# An antibody interface on a bacterial HicB-like antitoxin

The surface this binder covers combines an acidic loop, exposed strand residues and a helix bearing both hydrophobic and acidic side chains. It belongs to a bacterial protein containing a HicB-like antitoxin domain, and the binder is an antibody Fv.

Target sequence: MKKEQFTVYIEQDEDGMFIGSIPAVPSCHAEGKTQVEMLKNLDEVLELCLRNVNKKEIMKTKFIGIQNLEFSHA

Starting design: VH: EVQLVQSGAEVKKPGSSVKVSCKASGYIDSYSRMHWVRQAPGQGLEWIGEIRLRSGRANYNQKFKDRATLTVDKSTSTAYMELSSLRSEDTAVYYCARFPFGGRSLPRLDIWGQGTLVTVSS VL: DIQMTQSPSSVSASVGDRVTITCKASQGVAIFRAWYQQKPGKSPKLLIYAAVKLQSGVPSRFSDSGSGTDFTLTISSLQPEDFATYFCQQYLSLPYTFGGGTKVEIK

Predicted structure:
């Protein structure tokens, strides 16, 4: 049996709330006052989301990495 | 337990403005958001917008963007919804509702105010 | 905007009956869906959120089943206090949108 790993994109909003999302799983996101709390909420959301998606669709793409693109405004 | 208490019913003329208040009578976590939803007589529910209690920044349904203004007064734990350029089709019950963030529970609209009837007639 | 189409618009049933109310979303909403009960002259009351979670104080006879596009509220055994109008809602994306409502009448 092979355990699946999901990359979590973590942001902090203007209120200091941590927001986690899983780009590979449509609409999978959660929030928390700490990263630990957010990840616990996200784990619950992920489990529910995986019951309701076509797993074949999720397996179409592979995570390669993250790049920053600088955009200059005049 | 938290209760949301709204201001009383109002009768307004077309073209005027209305400002509805929504006061929390208990502790509301500052990470929460206050949502505003209206219901015309005999009709369904329509989302107007939300406001972050901590920053005061609001997001609006595009339908109301030019006429609705959401504000919050932290010192009185009161949120406000102002709707301008009123028309007869704005006659509705206006609700505030809490959308909690933070903690271990997932967010949802869990607590609603009692509603404020706004009647727009000439 | 995500449109929520709710059916039927009304249903008449007896105490003890199983009642189902269907909601269809124009786009998948995943788990970000909720159900509300509203009695005449009262504000909406949250029943179910996050697809499967029952709000505190809500009886277990209420449940949600289905997918992110087609989901159903079930009342497994209708009680006299369940006379009300029911609304589905999506809260995946702004603006949040609601179904048109289903009035449940007890014979």
């Amino acid at each position: 049996m092979k355990k699946e790993q999901f990359t979590v994109y973590i942001e902090q909003d203007e209120d200091g709330m941590f927001i986690g999302s899983i780009p590979a799983v449509p609409s999978c996101h959660a929030e928390g006052k700490t990263q630990v709390e957010m990840l616990k909420n996200l784990d619950e959301v992920l489990e529910l989301c995986l019951r309701n998606v076509n797993k074949k669709e999720i397996m179409k793409t592979k995570f390669i990495g993250i790049q920053n693109l600088e955009f200059s405004h005049a | 337990e938290v209760q949301l208490v709204q201001s009383g019913a109002e009768v307004k003329k077309p073209g005027s403005s209305v400002k509805v208040s929504c006061k929390a009578s208990g502790y509301i976590d500052s990470y929460s958001r206050m949502h505003w939803v209206r219901q015309a007589p005999g009709q369904g529910l329509e989302w107007i917008g939300e406001i972050r209690l901590r920053s005061g920044r609001a997001n609006y349904n595009q339908k109301f963007k030019d006429r609705a203004t959401l504000t919050v007064d932290k010192s009185t734990s009161t949120a406000y919804m102002e709707l301008s350029s009123l028309r007869s089709e704005d006659t509705a019950v206006y609700y505030c509702a809490r959308f909690p963030f933070g903690g271990r529970s997932l967010p949802r609209l869990d607590i609603w105010g009692q509603g404020t009837l706004v009647t727009v007639s000439s | 905007d995500i449109q929520m189409t709710q059916s039927p618009s009304s249903v008449s049933a007896s105490v003890g009956d199983r009642v189902t109310i269907t909601c269809k979303a124009s786009q998948g909403v995943a788990i970000f869906r909720a159900w509300y009960q509203q009695k005449p002259g009262k504000s909406p009351k949250l029943l179910i959120y996050a697809a499967v979670k029952l709000q505190s104080g809500v009886p277990s006879r209420f449940s949600d089943s289905g997918s992110g596009t087609d989901f159903t509220l079930t009342i497994s055994s209708l009680q006299p206090e369940d006379f009300a109008t029911y609304f589905c809602q999506q809260y995946l994306s702004l603006p949040y949108t609601f179904g048109g409502g289903t009035k449940v009448e007890i014979k």

Binder residues carry H: for the heavy chain or L: for the light chain, and are numbered sequentially along each chain. Target residues have no prefix. All structures and outcomes here are computed, and none has been checked by experiment. Each variant is built on and compared with the running best, initially the starting design.

## CDR-H2, CDR-H3 and the helix contacts

H:R54K with H:G103P is predicted to weaken binding greatly. H:R54 lies against D15 in the acidic loop and hydrogen bonds to its backbone, while H:G103 only grazes E37 and N41. The variant cannot be placed reliably on the target. Proline may restrict a bend that glycine allows in CDR-H3, but the pair does not isolate that effect.

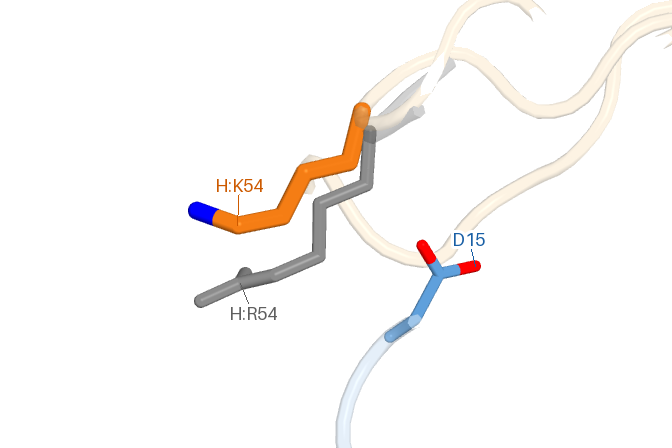
H:R54K near D15, overlaid on the earlier pose, with the old side chain gray, the new one orange and target residues blue. Here and below, any dashes link polar atoms that lie close in one sampled model; only those that persist from model to model count as bonds in the text.

The form carrying H:R52K and L:I31Y is expected to grip the target less tightly. H:R52 forms salt bridges with D13 and D15, and L:I31 sits on the hydrophobic helix patch of V45, L48 and C49. The new contacts are uncertain. Lysine may span the aspartates less well than arginine's broad tip, or tyrosine may fit the patch poorly.

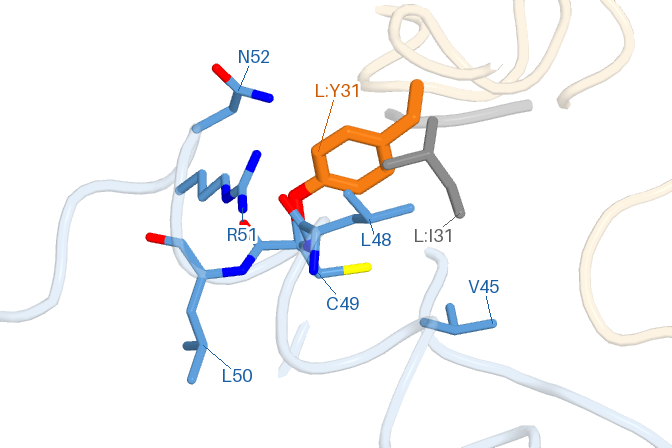
L:I31Y beside V45, L48, C49 and neighboring target residues.

The variant with H:F101V and L:K53R shows sharply reduced predicted binding. Beforehand, H:F101 brushes M17 and E31, and L:K53 pairs with the charge of E44. Arginine keeps the positive charge but changes its shape and reach. With no dependable model of the complex, the cause remains open, and the starting design stays the running best.

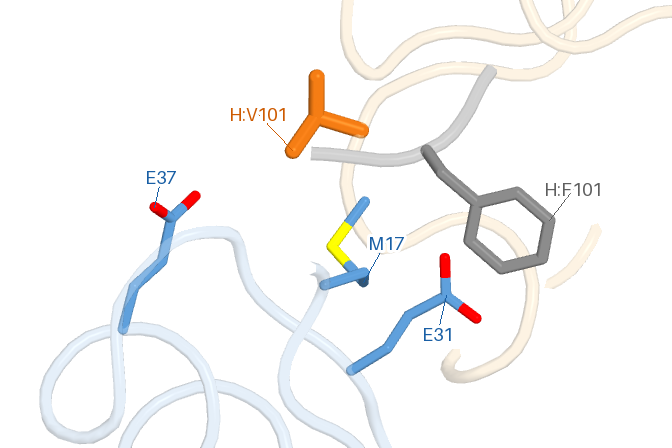
H:F101V near M17, E31 and E37.

Modeled next is H:F101V with H:R104G, which appears to enhance binding. The smaller H:V101 settles against M17, H:G104 skims K40 as the arginine did, and L:L92 gains contact with H29. Valine may fit better, while losing a positive charge near K40 may ease repulsion. Both mutations enter the running best. Since valine is accepted here, L:K53R becomes the likelier cause of the previous loss.

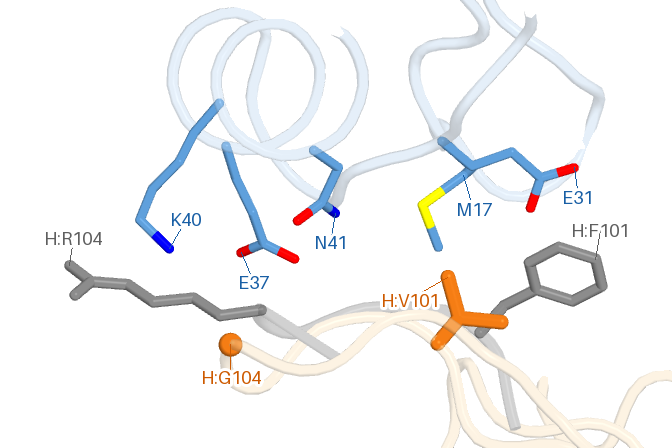
H:F101V and H:R104G among M17, E31, E37, K40 and N41.

## The acidic loop and neighboring strands

H:R54Y with H:G102K greatly weakens computed binding. H:R54 had rested on D15, with H:G102 just reaching K33 and E37, and the variant has no reliable placement. Tyrosine removes a positive charge beside the acidic loop, while lysine adds bulk and charge near K33. Either could be costly.

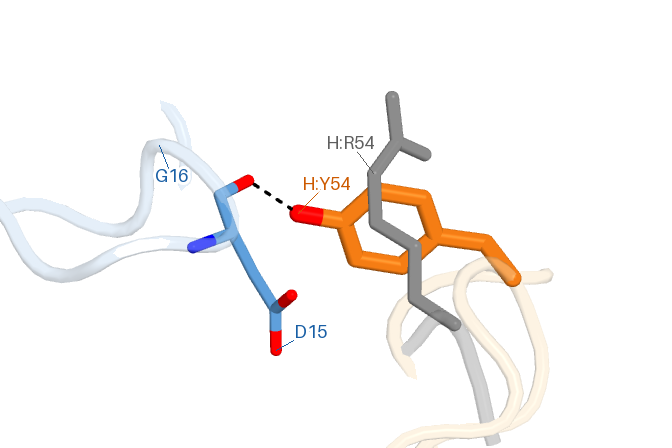
H:R54Y beside D15 and G16.

With H:Y31H and H:R54K, the binder is predicted to grip about as tightly as before. H:H31 keeps the tyrosine's packing against M17 and K33 and also reaches D15. Both new residues hydrogen bond to the D15 backbone, yet these added bonds bring no clear gain, so the running best stands. Lysine's acceptance here points toward proline as the problem in the first variant.

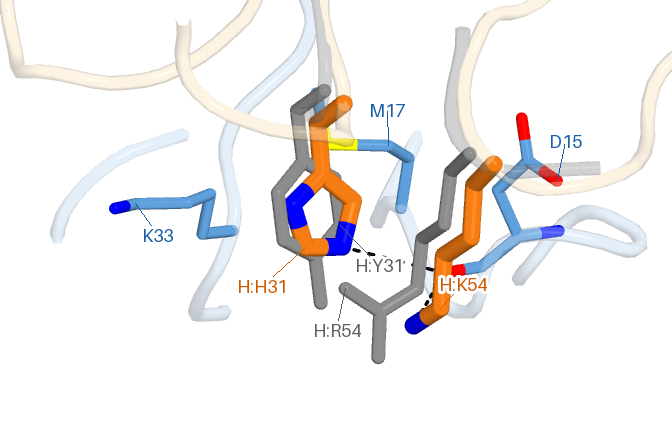
H:Y31H and H:R54K with D15, M17 and K33.

The H:V101H and L:F32S variant shows reduced binding in the prediction. H:H101 trades packing on M17 for packing and a hydrogen bond at E31. L:S32 loses the phenylalanine's contact with H29, L:L92 also leaves H29, and H:L106 leaves N41 and E44. The new polar contact apparently cannot repay so much lost packing.

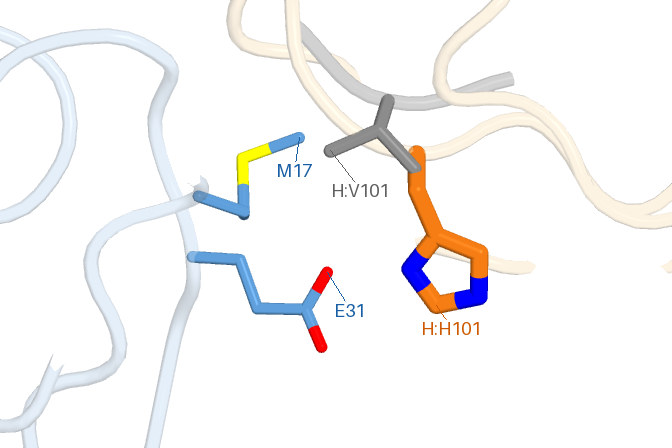
H:V101H near M17 and E31.

Here the model carries H:Y31D and H:R57D, which appear to impair binding severely. H:Y31 had covered M17 and K33, and H:R57 had formed a salt bridge with E14. No trustworthy arrangement emerges for the variant. Repulsion is a plausible reason, since both mutations bring negative charge toward the acidic D13, E14 and D15.

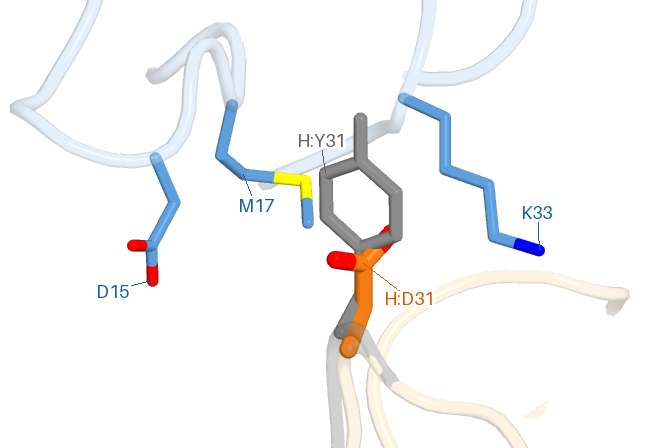
H:Y31D, overlaid on the earlier pose, with D15, M17 and K33.

## CDR-L1 and the heavy-chain contacts across the site

H:S55Y with L:F32T is predicted to weaken binding substantially. In the running best, H:S55 hydrogen bonds to D15 and L:F32 lies against H29. The replacements cannot be positioned with confidence. A large ring may crowd the acidic loop, while threonine offers much less surface for H29 to rest on.

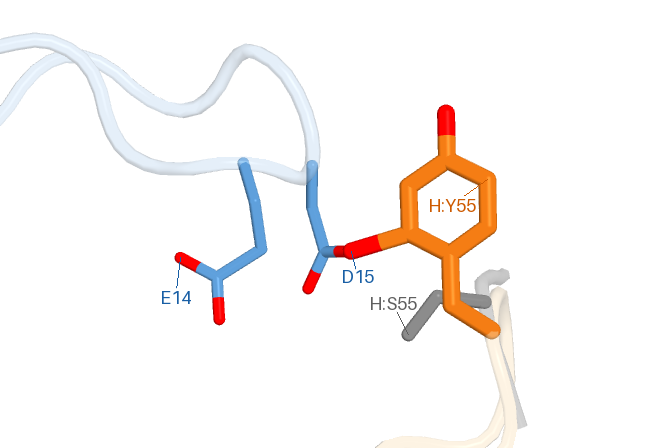
H:S55Y beside E14 and D15.

The H:P107T and L:F32Y form has a looser predicted grip. Neither residue at H:107 makes lasting contact with the target. L:Y32 packs against S27 and H29 and hydrogen bonds to both, while L:V52 gains L48 and L:L92 loses H29. These contacts do not readily explain the decline. Proline may help shape CDR-H3, or the tyrosine hydroxyl may be costly to bury.

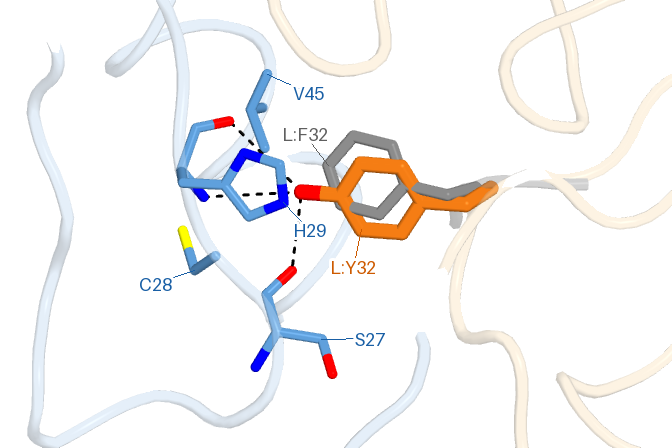
L:F32Y among S27, C28, H29 and V45.

The variant with H:S55R and L:I31V shows essentially unchanged computed binding. H:R55 replaces serine's hydrogen bond to D15 with a salt bridge and also bonds to the E14 backbone. The shorter L:V31 keeps L48 and C49 but no longer reaches V45. A gain may offset a loss, or both changes may be nearly neutral. Neither is carried forward.

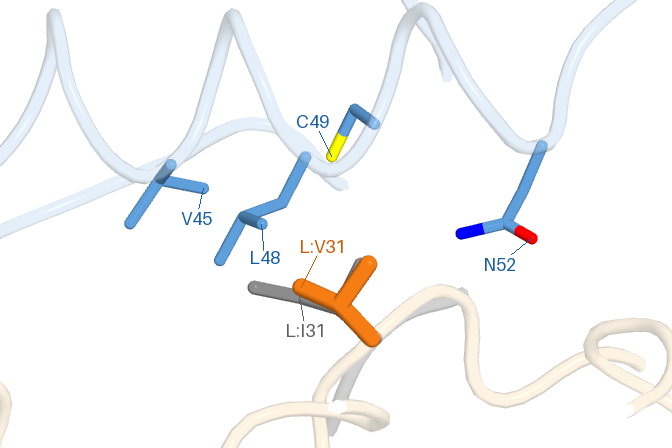
L:I31V facing V45, L48, C49 and N52.

The next model combines H:D29Y and L:F32L, and binding appears strongly impaired. Tyrosine cannot reproduce the salt bridge from H:D29 to K33, and leucine lacks the flat ring that L:F32 lays against H29. The variant's position is too uncertain to show new contacts, so the loss cannot be assigned to either mutation.

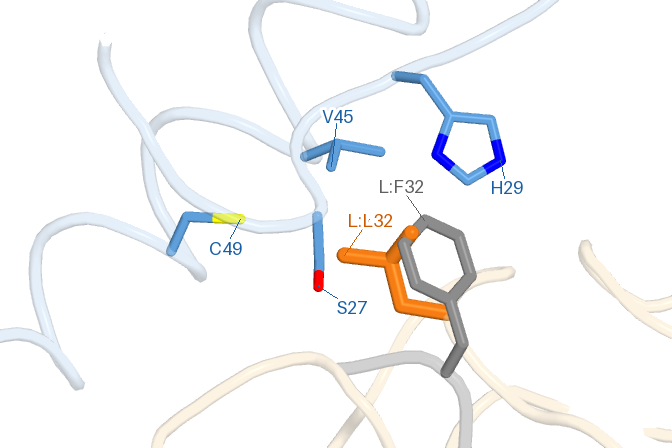
L:F32L near S27, H29, V45 and C49.

L:F32D with L:L92G weakens predicted binding. L:D32 hydrogen bonds to H29 in place of ring packing, and glycine gives up the contacts of L:L92 with S27 and H29. Elsewhere, L:V52 gains L48 and H:L106 loses N41. The result suggests that covering this patch with nonpolar surface is worth more than the new hydrogen bond.

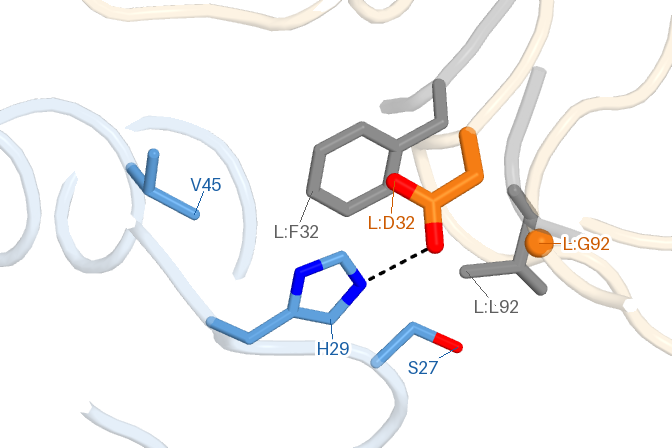
L:F32D and L:L92G with S27, H29 and V45.

The H:R54K and L:F32W form is expected to grip the target more tightly. L:W32 keeps contact with H29, extends to V45 and hydrogen bonds to the S27 backbone, a combination suited to tryptophan's broad ring and its NH donor. H:K54 stays against D15 and adds a bond to its backbone. The H:G103 backbone now bonds to E37, although H:L106 loses N41 and L:L92 loses H29.

Both mutations join the running best. H:R54K gave no clear gain when paired with H:Y31H, so tryptophan is the likelier contributor, though it is not tested alone.

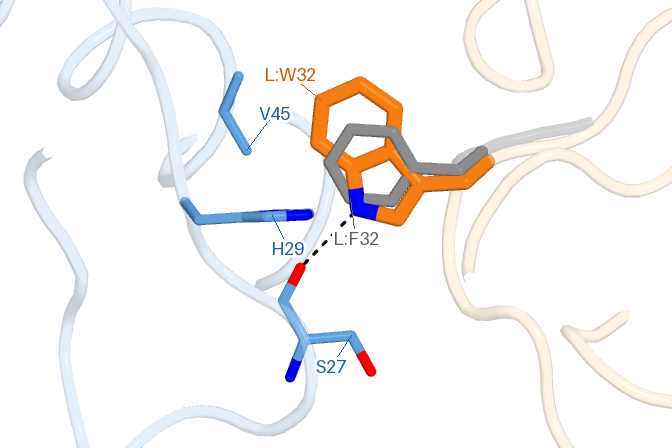
L:F32W with S27, H29 and V45.

The L:I31Y and L:L92G variant shows greatly reduced predicted binding. L:Y31 still covers V45, L48 and C49 and adds a hydrogen bond to the S27 backbone, while L:G92 loses the leucine's contact with S27. The contacts alone hardly explain so large a drop. Each mutation also appears in an earlier unfavorable pair, so both remain suspect and neither is kept.

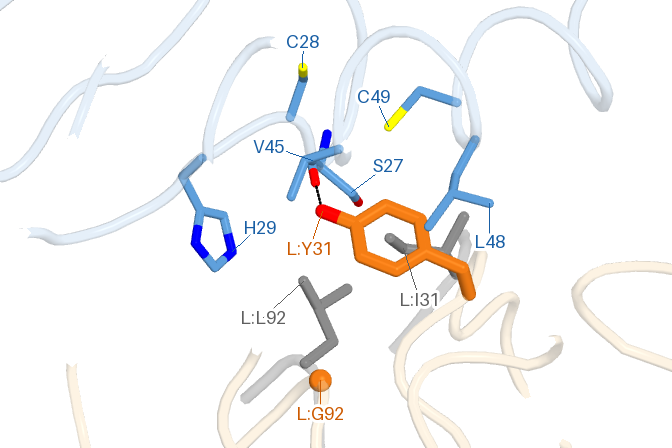
L:I31Y and L:L92G near S27, H29, V45, L48 and C49.

## Polar contacts of CDR-H1 and CDR-H2

Modeled in this case are H:R33K and H:R52Y, which appear to impair binding greatly. Position H:33 merely shifts from brushing D13 to brushing E31. H:Y52 rests on D15 but loses arginine's salt bridges to D13 and D15 and its packing on E14. Nearby, H:Y31 and H:K54 stop packing against D15, and H:S55 loses its hydrogen bond to E14 while gaining one to D15. Losing H:R52 probably unsettles this whole network.

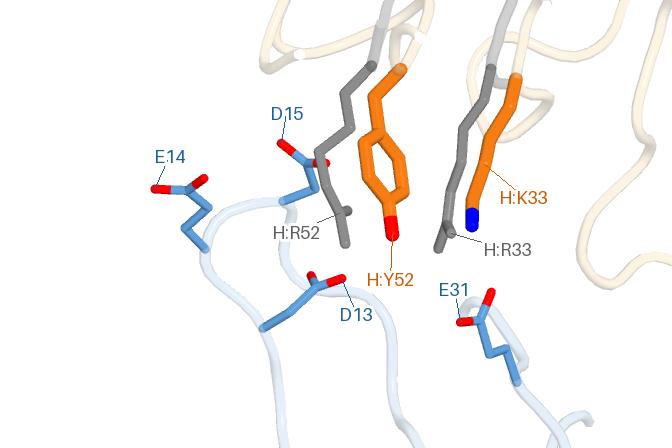
H:R52Y and H:R33K with D13, E14, D15 and E31.

H:D29L with H:S55G leaves predicted binding about the same. Leucine gives up the salt bridge to K33, and glycine loses the contacts with E14 while keeping a backbone hydrogen bond to D15. The bond from H:G103 to E37 also disappears. The lost interactions seem dispensable, perhaps because water can replace them, which makes L:F32L the stronger suspect in its earlier pairing with H:D29Y. The running best is unchanged.

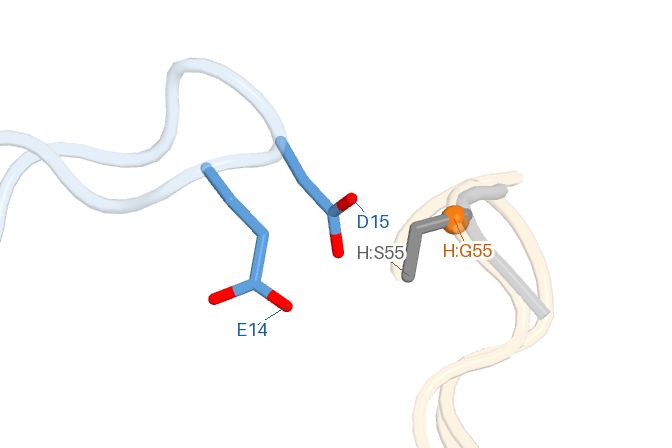
H:S55G beside E14 and D15.

## The whole interface

The best design overall carries H:R54K, H:F101V, H:R104G and L:F32W. Its predicted binding is far better than that of the starting design, and its interface is modeled with moderate confidence.

Final design: VH: EVQLVQSGAEVKKPGSSVKVSCKASGYIDSYSRMHWVRQAPGQGLEWIGEIRLKSGRANYNQKFKDRATLTVDKSTSTAYMELSSLRSEDTAVYYCARFPVGGGSLPRLDIWGQGTLVTVSS VL: DIQMTQSPSSVSASVGDRVTITCKASQGVAIWRAWYQQKPGKSPKLLIYAAVKLQSGVPSRFSDSGSGTDFTLTISSLQPEDFATYFCQQYLSLPYTFGGGTKVEIK

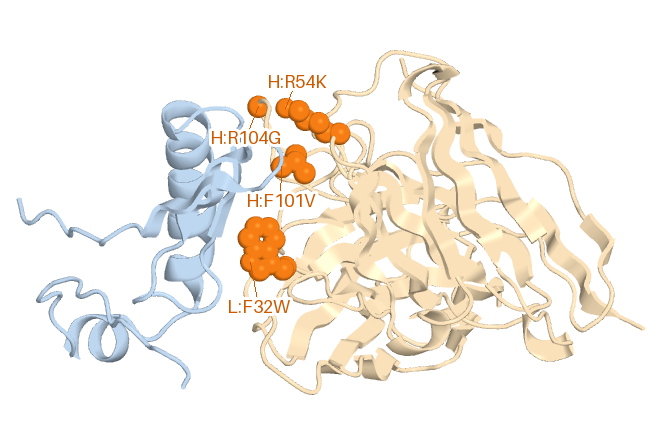
The final complex, with the target pale blue, the binder pale orange and side chains that differ from the start as orange spheres.

At the acidic loop, the predictions favor positive charge: arginine at H:52 for D13 and D15, arginine at H:57 for E14, and lysine or arginine at H:54. Tyrosine or histidine at H:31 covers M17 and K33, while H:29 and H:55 tolerate some change. In CDR-H3, they favor compact valine at H:101 against M17, glycines at H:102 to H:104, and the retained leucine at H:106 against the helix.

On the light chain, they favor a branched aliphatic residue at L:31 for the hydrophobic helix patch, tryptophan at L:32 spanning S27, H29 and V45, lysine at L:53 for E44, and leucine at L:92 for S27.

Because the mutations come in pairs, these individual preferences are inferences. With that limit, the predictions argue against acidic residues facing the acidic loop, tyrosine at H:52, H:54, H:55 or L:31, added bulk or proline in the CDR-H3 glycine stretch, and smaller side chains at L:32 or L:92. An extra hydrogen bond is, by itself, a poor reason to give up packing on this target.